Biochemist: The target is a zinc-dependent peptidase from Cyanophyceae, possibly one domain of it.
Target sequence: MQQNSDYLIWAEVMTKEYQRLCNDVQLDRKTVIDSYGATNPAEFFAVATETFFEKPHQLQNQHPALYQLLQRYYQLAPVQWD
Starting antibody Fv, numbered sequentially along each chain: VH: EVQLEQSGAELMKPGASVKISCKATGYSFTSNTIEWIKQRPGHSLEWIGEIEPYIGRTYYNEKVKGKVTFTADASSNTAYMQLSSLTSEDSAVYYCARDDDVIDYWGQGTTLTVSS VL: DIELTQSPATLSVTPGDSVSLSCRASQSVDDKLHWYQQKSHESPRLLIKYASESVSGIPSRFSGSGSGTDFTLSINSVETEDFGVYFCQQDQSYPLTFGGGTKLDIK

Computed backbone of the complex, before any changes:
């Protein structure tokens, strides 16, 4: 993390997105982020990273805040890799 | 340019098993879910289930639990659906389809006829 | 399971007519309702995604509307190539489900 505000933004987005996935999986909803990511926060980060690289357009459409966070973190824009 | 090419028509006996293939070209095979759909004459389209090829996750319609198995081979860009213990109720056209946020491309269909 | 009920079952029209096809969901699917066309002896073809979003390569005379439980596919000035069966499909929740279809016939 570069700054305290960056860490706080990261923690807020990751927590909300993890909770969203857990809720969606409990409701048996079809999700862009694979349901394995609802196992725990560490698996969520791994699965979200896989989704960022494998399905960047879908992630950006359905999870714009998470996509932007991962784009900043990795310094990459996979939606442009088409 | 996206294409899903399915294996040819099958004529099978009750109790047998069959494996239908779906070869993907024109896109990154591991990037998208493959959906499998059944269409019988006089019935609605029925979702059988899906496979996510990059992690191998499958999800089956409860109505086909124990009858169907999905696999995928990333090296050949091919998804497979195996149907077991065939009955006349399994006679249908079976489609594979790419799910890229939405089901956007369909295979040509594979006709399965189960006849004694 | 989320049931999709399409009406009417069959619609007979003259080319040039404008028509609306209904799809009703047994519970909310938000905007995750998609429309397909299937012509005789062909695979389904995606027409409209997310209730109302256009799809590349689909004529602009096709449009969709609705959200939640009530959805409409509209065809402005039907052409002879439009005859076939139209299905709605939801992917909000597992299992994915299709409507029973509306057959569009020439009068």
């Amino acid at each position: 993390m570069q700054q305290n505000s960056d860490y706080l933004i990261w923690a807020e987005v990751m927590t909300k997105e993890y909770q969203r996935l857990c809720n969606d999986v409990q409701l048996d909803r079809k999700t862009v982020i694979d349901s394995y990511g609802a196992t725990n926060p560490a698996e969520f980060f791994a699965v979200a990273t896989e989704t960022f690289f494998e399905k960047p357009h879908q992630l950006q459409n359905q999870h714009p805040a998470l996509y932007q966070l991962l784009q900043r973190y990795y310094q990459l824009a996979p939606v442009q890799w088409d | 340019e996206v294409q899903l090419e399915q294996s040819g028509a099958e004529l099978m006996k009750p109790g047998a098993s069959v494996k239908i293939s779906c070869k993907a070209t024109g896109y990154s095979f591991t990037s998208n879910t493959i959906e499998w759909i059944k269409q019988r004459p006089g019935h609605s389209l029925e979702w059988i289930g899906e496979i996510e090829p990059y992690i191998g996750r499958t999800y089956y319609n409860e109505k086909v639990k124990g009858k169907v198995t999905f696999t995928a081979d990333a090296s050949s860009n091919t998804a497979y659906m195996q149907l077991s213990s065939l009955t006349s109720e399994d006679s249908a056209v079976y489609y594979c389809a790419r799910d890229d946020d939405v089901i956007d491309y369909w295979g040509q269909g594979t006709t399965l006829t189960v006849s004694s | 399971d989320i049931e999709l009920t399409q009406s009417p079952a069959t619609l007979s029209v003259t080319p040039g007519d404008s028509v609306s096809l209904s799809c009703r969901a047994s519970q909310s699917v938000d905007d995750k309702l998609h429309w397909y066309q299937q012509k005789s002896h062909e695979s389904p073809r995606l027409l409209i995604k997310y209730a109302s979003e256009s799809v590349s390569g689909i004529p602009s005379r096709f449009s969709g509307s609705g959200s939640g439980t009530d959805f409409t596919l509209s065809i402005n000035s039907v052409e002879t190539e439009d005859f076939g069966v139209y299905f709605c499909q939801q992917d909000q929740s597992y299992p994915l489900t299709f409507g029973g279809g509306t057959k569009l016939d020439i009068k």
Every structure and binding effect discussed here is a computed estimate, and only experiments could confirm it.

Biochemist: Does light-chain Asp91Asn + Gln92Leu, in CDR-L3, strengthen the binding of the antibody to the target?

Structural biologist: Yes, predicted binding gets much stronger, and this variant becomes the parent. Residue 91 has only slight contact with the target's Lys30 before and after. Residue 92 keeps its backbone-to-backbone hydrogen bond with Lys30, while the new leucine also packs against Arg29. That added nonpolar contact probably helps, though the two substitutions aren't separated.

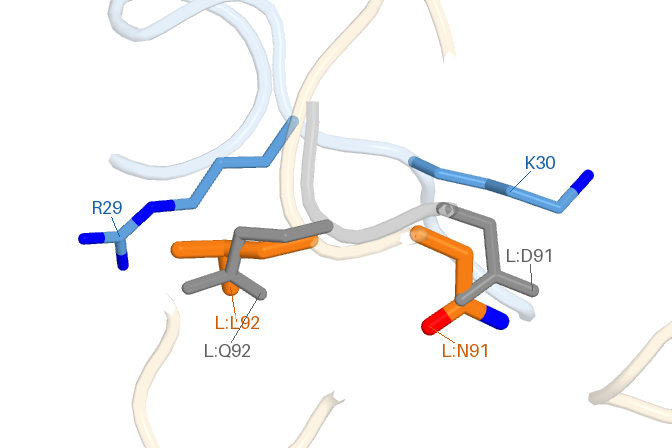
Light-chain Asp91Asn and Gln92Leu near target Arg29 and Lys30, with old side chains gray, new ones orange and target residues blue. Only one of the repeated predictions is pictured each time, with dashes for its possible hydrogen bonds; the description keeps to bonds found in a majority of the models.

Biochemist: Would the antibody bind better or worse after heavy-chain Thr33Val + Arg57Asp, in CDR-H1 and CDR-H2?

Structural biologist: Worse, according to the prediction, so the parent stays. Arg57 forms a salt bridge with the target's Asp34; Asp57 puts a second negative charge there instead, a likely source of repulsion. Residue 33 keeps its slight contacts with Lys30 and Lys55. Heavy-chain Ser31 also loses its side-chain hydrogen bond to Glu54.

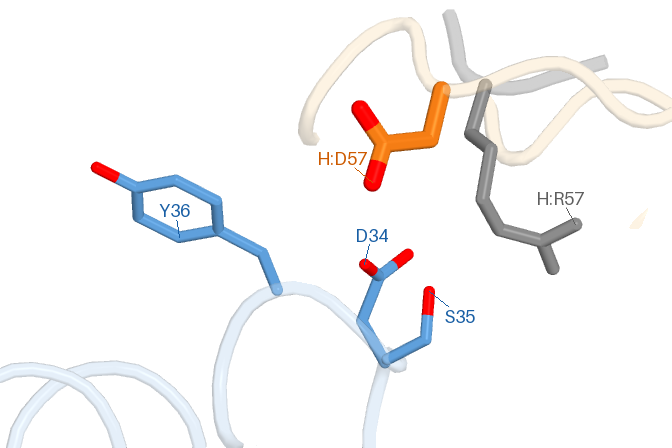
Heavy-chain Arg57Asp, with target Asp34, Ser35 and Tyr36.

Biochemist: Would heavy-chain Arg57His + Asp99Arg hurt how this antibody sticks to the target? Residue 99 is in CDR-H3.

Structural biologist: Yes, it's predicted to hurt badly, and the parent is kept. In the parent, Arg57 pairs with Asp34 and Asp99 with Lys30, both through salt bridges. The variant has no reliable modelled pose, so its new contacts can't be read. Swapping an acid for a base opposite Lys30 is a plausible problem.

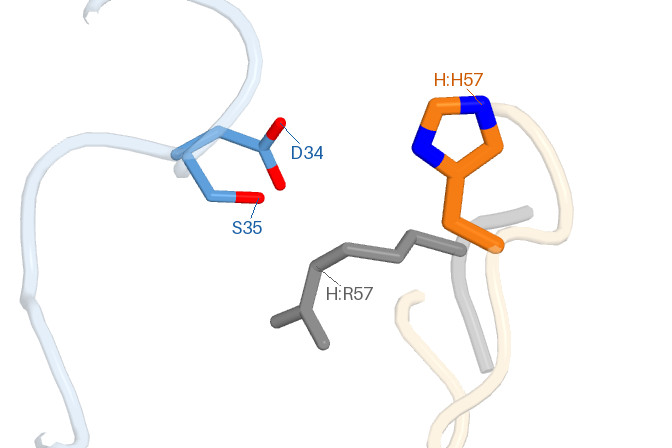
Heavy-chain Arg57His, laid onto the earlier design's pose, with target Asp34 and Ser35.

Biochemist: Is the heavy-chain Tyr59Ser + light-chain Leu92Lys variant predicted to strengthen or weaken binding to the target?

Structural biologist: Predicted to weaken it greatly; the parent stands. Tyr59, in CDR-H2, hydrogen-bonds to the target's Asp28, and Leu92 packs on Arg29. No trustworthy pose shows what replaces those contacts. Lysine would bring positive charge towards an arginine, which may be unfavorable, but serine's share of the loss is unknown.

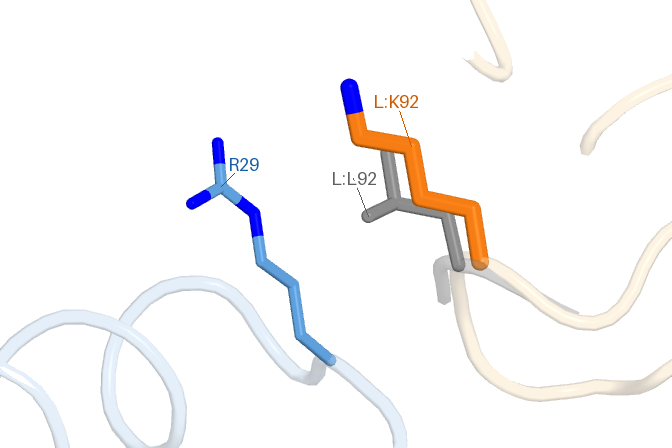
Light-chain Leu92Lys, with target Arg29.

Biochemist: Does heavy-chain Asp100Arg + light-chain Leu92Ile make this antibody stickier to the target?

Structural biologist: No, it's predicted to be less sticky, and the parent remains. Ile92 preserves both the packing on Arg29 and the backbone pairing with Lys30. In CDR-H3, Asp100 gives up its hydrogen bond to Gln58; Arg100 instead packs on His57 and forms a salt bridge with Asp82. Meanwhile, Thr30 and Ser31 in CDR-H1 lose hydrogen bonds to Glu54, a cost the new salt bridge may not cover.

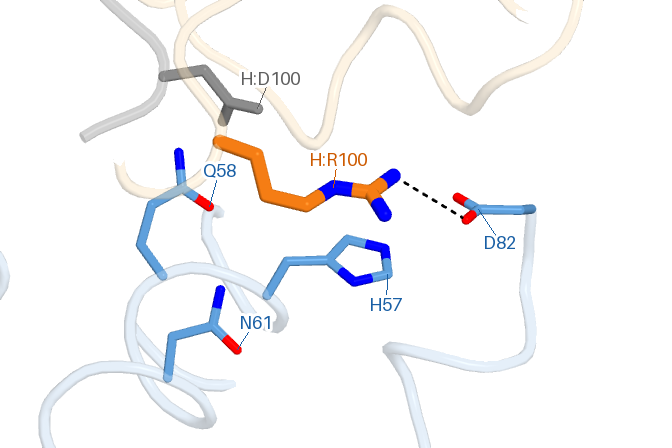
Heavy-chain Asp100Arg, with target His57, Gln58, Asn61 and Asp82.

Biochemist: Does heavy-chain Tyr59His + light-chain Tyr94Val make this antibody a weaker binder of the target?

Structural biologist: Yes, much weaker by prediction, so the parent doesn't change. Tyr59 hydrogen-bonds to Asp28. Tyr94, in CDR-L3, pairs with Asp28 through its backbone and packs across Asp28, Arg29 and Lys30. Valine is smaller and can't offer the same aromatic surface, a possible reason for the loss. The variant's own pose is too uncertain to interpret.

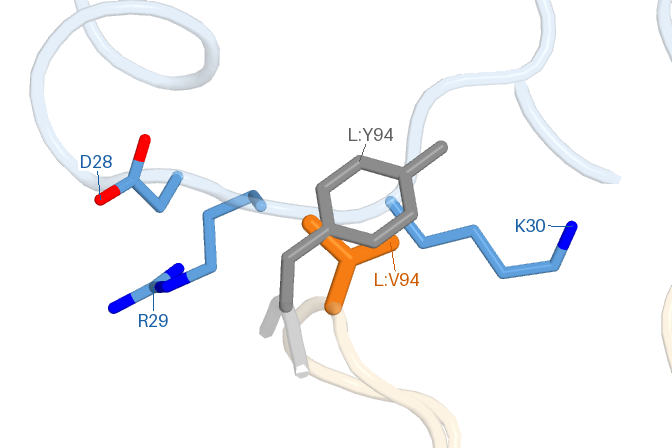
Light-chain Tyr94Val, with target Asp28, Arg29 and Lys30.

Biochemist: Does light-chain Lys32Gln + Leu92Pro strengthen the binding of the antibody to the target? Residue 32 is in CDR-L1.

Structural biologist: No, predicted binding gets far weaker, and the parent is retained. Lys32 hydrogen-bonds to the target's Gln62, while Leu92 combines packing on Arg29 with backbone pairing to Lys30. Proline restricts the backbone, so it may suit that pairing poorly. The model gives no dependable pose to test the idea, or to apportion the loss.

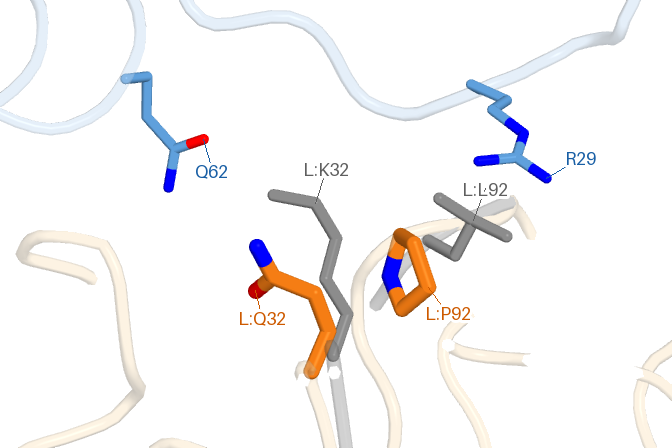
Light-chain Leu92Pro and Lys32Gln, with target Arg29 and Gln62.

Biochemist: Would the antibody bind better or worse after heavy-chain Arg57Asn + light-chain Ser93Phe?

Structural biologist: Worse, the prediction says; the parent holds. Asn57 still hydrogen-bonds to Asp34, but it is neutral, so the salt bridge is gone. That may outweigh what Phe93 gains by packing on Arg29, where Ser93 makes only slight contact. Heavy-chain Ser31, Ile55 and Asp101 also lose contacts, with Glu54, Asp34 and Gln62 respectively.

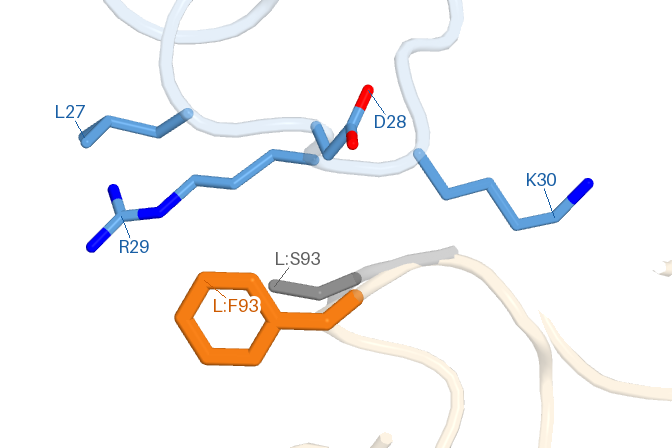
Light-chain Ser93Phe, with target Leu27, Asp28, Arg29 and Lys30.

Biochemist: Would heavy-chain Ser31Thr + light-chain Tyr94Asn hurt how this antibody sticks to the target?

Structural biologist: Yes, severe harm is predicted, leaving the parent in place. Ser31 hydrogen-bonds to Glu54 through both its backbone and its side chain, and Tyr94 packs on Asp28, Arg29 and Lys30. Asparagine lacks the aromatic ring behind that packing, which may matter. With no credible pose for the variant, the effect of threonine can't be judged.

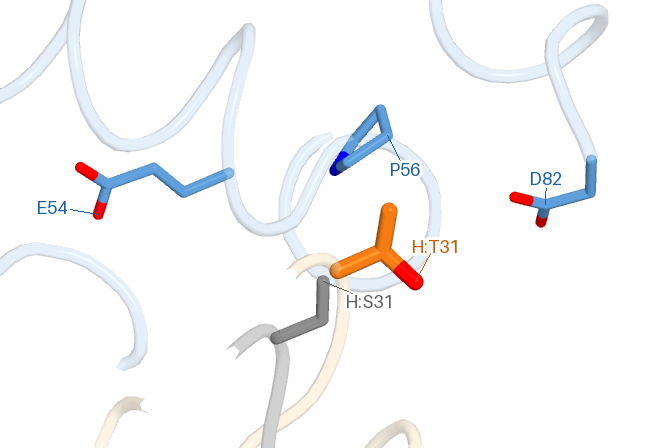
Heavy-chain Ser31Thr, with target Glu54, Pro56 and Asp82.

Biochemist: Is the light-chain Asn91Asp + Leu92Phe variant predicted to strengthen or weaken binding to the target?

Structural biologist: Predicted to weaken it, so the parent is unchanged. The local contacts don't explain why: Asp91 now packs on Lys30, and Phe92 retains the Arg29 packing and the Lys30 backbone pairing. The losses lie in the heavy chain, where Thr30 and Ser31 each lose a hydrogen bond to Glu54 and Glu52 loses its salt bridge with Lys55.

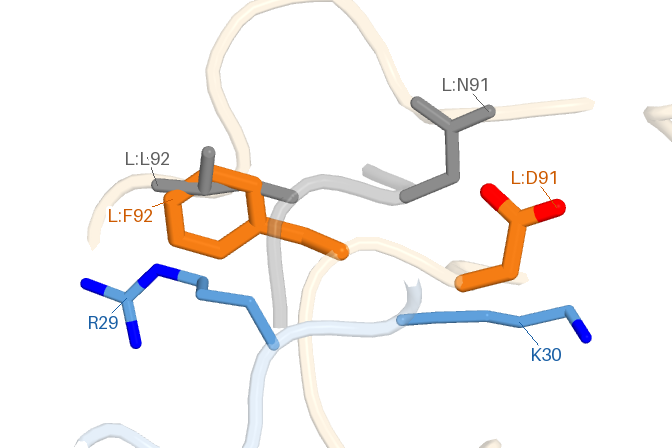
Light-chain Leu92Phe and Asn91Asp, with target Arg29 and Lys30.

Biochemist: Does heavy-chain Glu50Asn + Tyr54Phe, both in CDR-H2, make this antibody stickier to the target?

Structural biologist: No, far less sticky by prediction; the parent carries on. Heavy-chain Glu50 forms a salt bridge with Lys30, which neutral asparagine can't do, so lost charge pairing is a reasonable suspect. Tyr54 packs on the target's own Glu50 and Glu54. The variant's placement is unreliable, and the effect of phenylalanine remains unresolved.

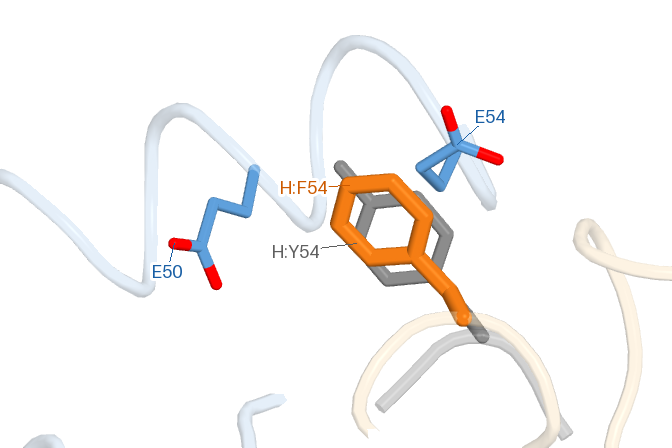
Heavy-chain Tyr54Phe, with target Glu50 and Glu54.

Biochemist: Does heavy-chain Ser31Asn + Tyr54Asn make this antibody a weaker binder of the target?

Structural biologist: No, predicted binding is about unchanged, and the parent is kept. Asn31 retains a side-chain hydrogen bond to the backbone of Glu54 and packs on that residue. Asn54 trades tyrosine's packing for a hydrogen bond to Glu54. These polar contacts may offset the lost Thr30 hydrogen bond to Glu54 and Ile55 packing on Asp34.

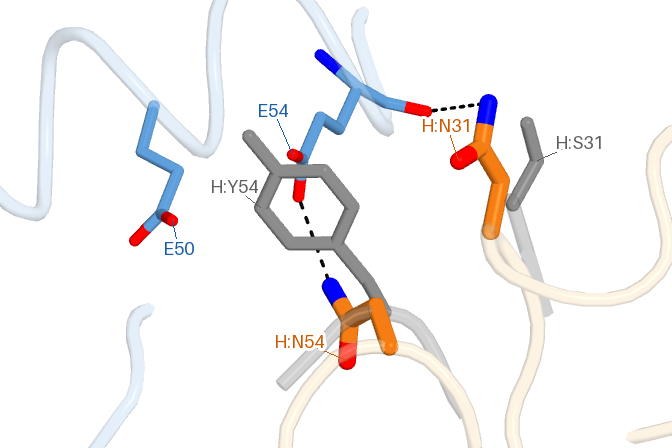
Heavy-chain Ser31Asn and Tyr54Asn, with target Glu50 and Glu54.

Biochemist: Does heavy-chain Asp101Phe + light-chain Ser93Tyr strengthen the binding of the antibody to the target?

Structural biologist: Yes, it's predicted to bind better, and it becomes the new parent. In CDR-H3, Asp101 packs on Gln58 and Gln62 and hydrogen-bonds to Gln62; Phe101 instead packs across Lys30, Thr31, Val32 and Gln62. In CDR-L3, Tyr93 packs on and hydrogen-bonds to Arg29. The larger aromatic surfaces probably outweigh the lost Lys32 hydrogen bond to Gln62, but neither substitution can claim the gain alone.

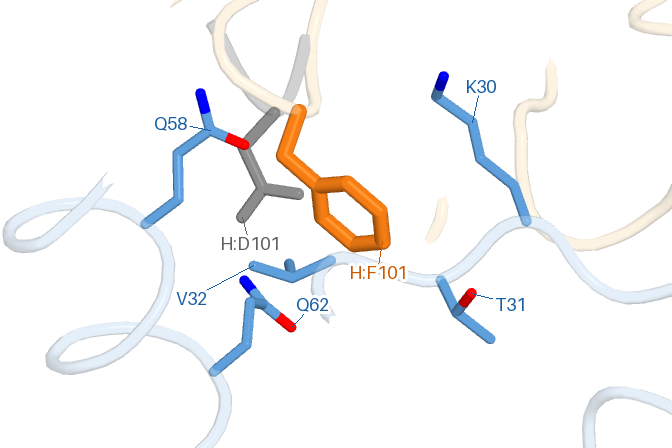
Heavy-chain Asp101Phe, with target Lys30, Thr31, Val32, Gln58 and Gln62.

Biochemist: Would the antibody bind better or worse after heavy-chain Phe101Tyr + light-chain Asn91Asp?

Structural biologist: Much worse, by prediction, so the parent stays. Tyr101 still packs on Thr31, Val32 and Gln62, exchanging Lys30 for Gln58, and Asp91 packs on Lys30. Heavy-chain Ser31 loses backbone hydrogen bonds to Glu54 and Gln58. Those changes don't clearly account for so large a drop.

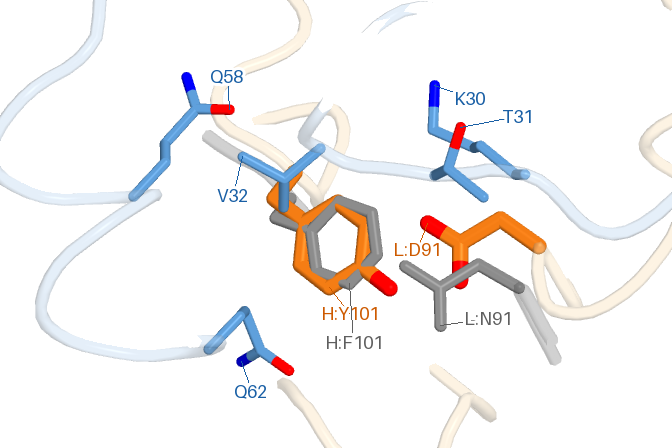
Heavy-chain Phe101Tyr and light-chain Asn91Asp, with target Lys30, Thr31, Val32, Gln58 and Gln62.

Biochemist: Would heavy-chain Ile55Leu + light-chain Tyr94Leu hurt how this antibody sticks to the target?

Structural biologist: Yes, a large loss is predicted, and the parent remains. Leu94 keeps the backbone pairing with Asp28 but packs only on Lys30, no longer on Asp28 and Arg29. Leu55, in CDR-H2, gives up Ile55's packing on Asp34. Reduced packing is a likely contributor, alongside lost hydrogen bonds from heavy-chain Ser31 to Glu54 and Tyr59 to Asp28.

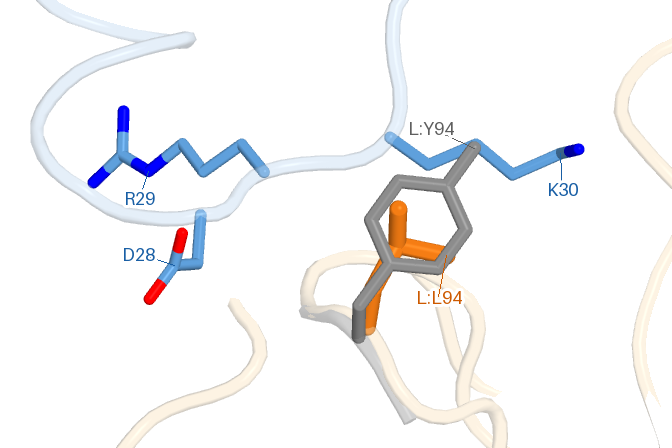
Light-chain Tyr94Leu, with target Asp28, Arg29 and Lys30.

Biochemist: Is the heavy-chain Arg57Thr + light-chain Tyr93Leu variant predicted to strengthen or weaken binding to the target?

Structural biologist: Predicted to weaken it; the parent is retained. Thr57 packs on and hydrogen-bonds to Asp34 but can't replace arginine's charge. Leu93 still packs on Arg29 without tyrosine's hydrogen bond. Both losses could contribute, as could the loss of Thr30 and Ser31 hydrogen bonds to Glu54.

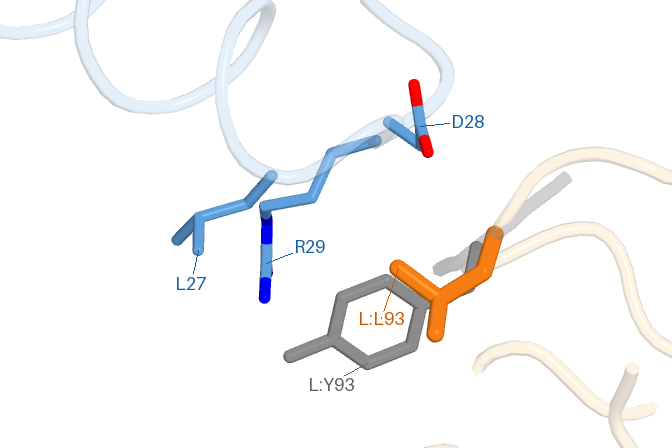
Light-chain Tyr93Leu, with target Leu27, Asp28 and Arg29.

Biochemist: Does heavy-chain Tyr59Phe + Asp99Ser make this antibody stickier to the target?

Structural biologist: No, much less sticky by prediction, so the parent is kept. Phe59 lacks the hydroxyl, and the hydrogen bond to Asp28 disappears, leaving no lasting target contact. Ser99 loses the salt bridge with Lys30 and has only slight contact with Gln58. Losing these polar and charged partners plausibly explains the drop, though not each one's share.

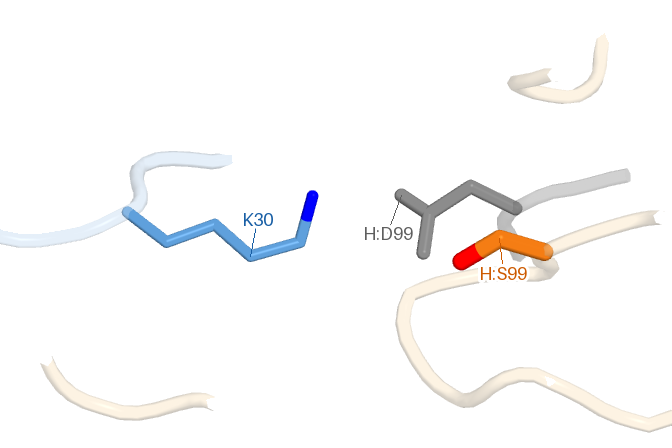
Heavy-chain Asp99Ser, with target Lys30.

Biochemist: Does heavy-chain Arg57Glu + light-chain Tyr93Phe make this antibody a weaker binder of the target?

Structural biologist: Yes, much weaker by prediction, and the parent stands. Glu57 places negative charge near Asp34 where Arg57 forms a salt bridge, so repulsion is a likely factor. Phe93 keeps the packing on Arg29 but not the hydrogen bond. Thr30 and Ser31 also lose hydrogen bonds to Glu54.

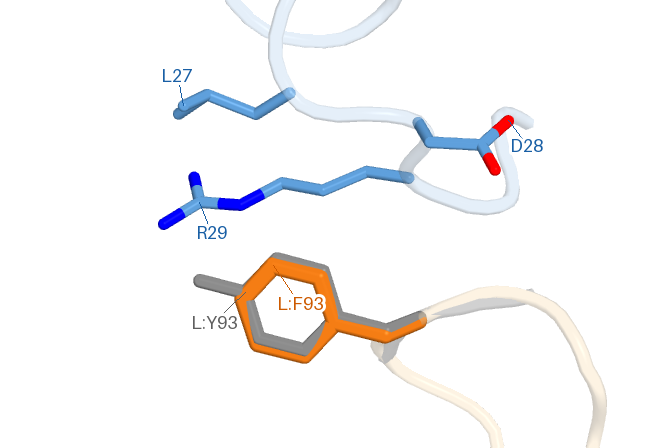
Light-chain Tyr93Phe, with target Leu27, Asp28 and Arg29.

Biochemist: Which design finishes as the best, and what does this target want from a binder?

Structural biologist: The best is the parent from the Asp101Phe + Ser93Tyr trial, which also carries Asp91Asn + Gln92Leu. It is predicted to bind far better than the start, with moderate confidence in its modelled interface.
Final design: VH: EVQLEQSGAELMKPGASVKISCKATGYSFTSNTIEWIKQRPGHSLEWIGEIEPYIGRTYYNEKVKGKVTFTADASSNTAYMQLSSLTSEDSAVYYCARDDFVIDYWGQGTTLTVSS VL: DIELTQSPATLSVTPGDSVSLSCRASQSVDDKLHWYQQKSHESPRLLIKYASESVSGIPSRFSGSGSGTDFTLSINSVETEDFGVYFCQQNLYYPLTFGGGTKLDIK

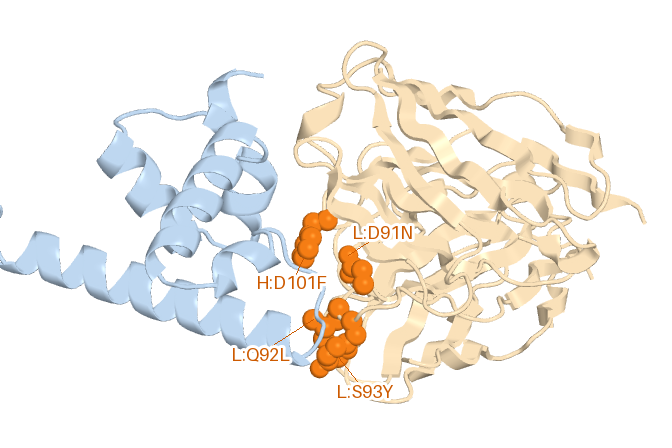
The whole final complex, with the target pale blue, the antibody pale orange and the side chains that differ from the start shown as orange spheres.

Structural biologist: The predictions favor negative charge around the target's Lys30. Heavy-chain Glu35, Glu50 and Asp99 supply it, although Glu35 is never varied. Heavy-chain position 57 favors arginine opposite Asp34: every replacement there accompanies a loss, and acids bring like charge. Tyr59 looks worth keeping for its hydrogen bond to Asp28.

In the light chain, Tyr94 favors a broad aromatic side chain over Asp28, Arg29 and Lys30. Position 92 favors leucine; lysine and proline look risky, and even isoleucine and phenylalanine appear in weaker variants. Tyrosine at 93 offers both packing and a hydrogen bond to Arg29. Phenylalanine suits heavy-chain position 101, and asparagine seems preferable to aspartate at light-chain 91, despite nearby Lys30.

Heavy-chain Ser31 and Tyr54 may be more adaptable, since both tolerate asparagine together. Because every trial pairs two substitutions, these remain leads about single positions, not isolated effects.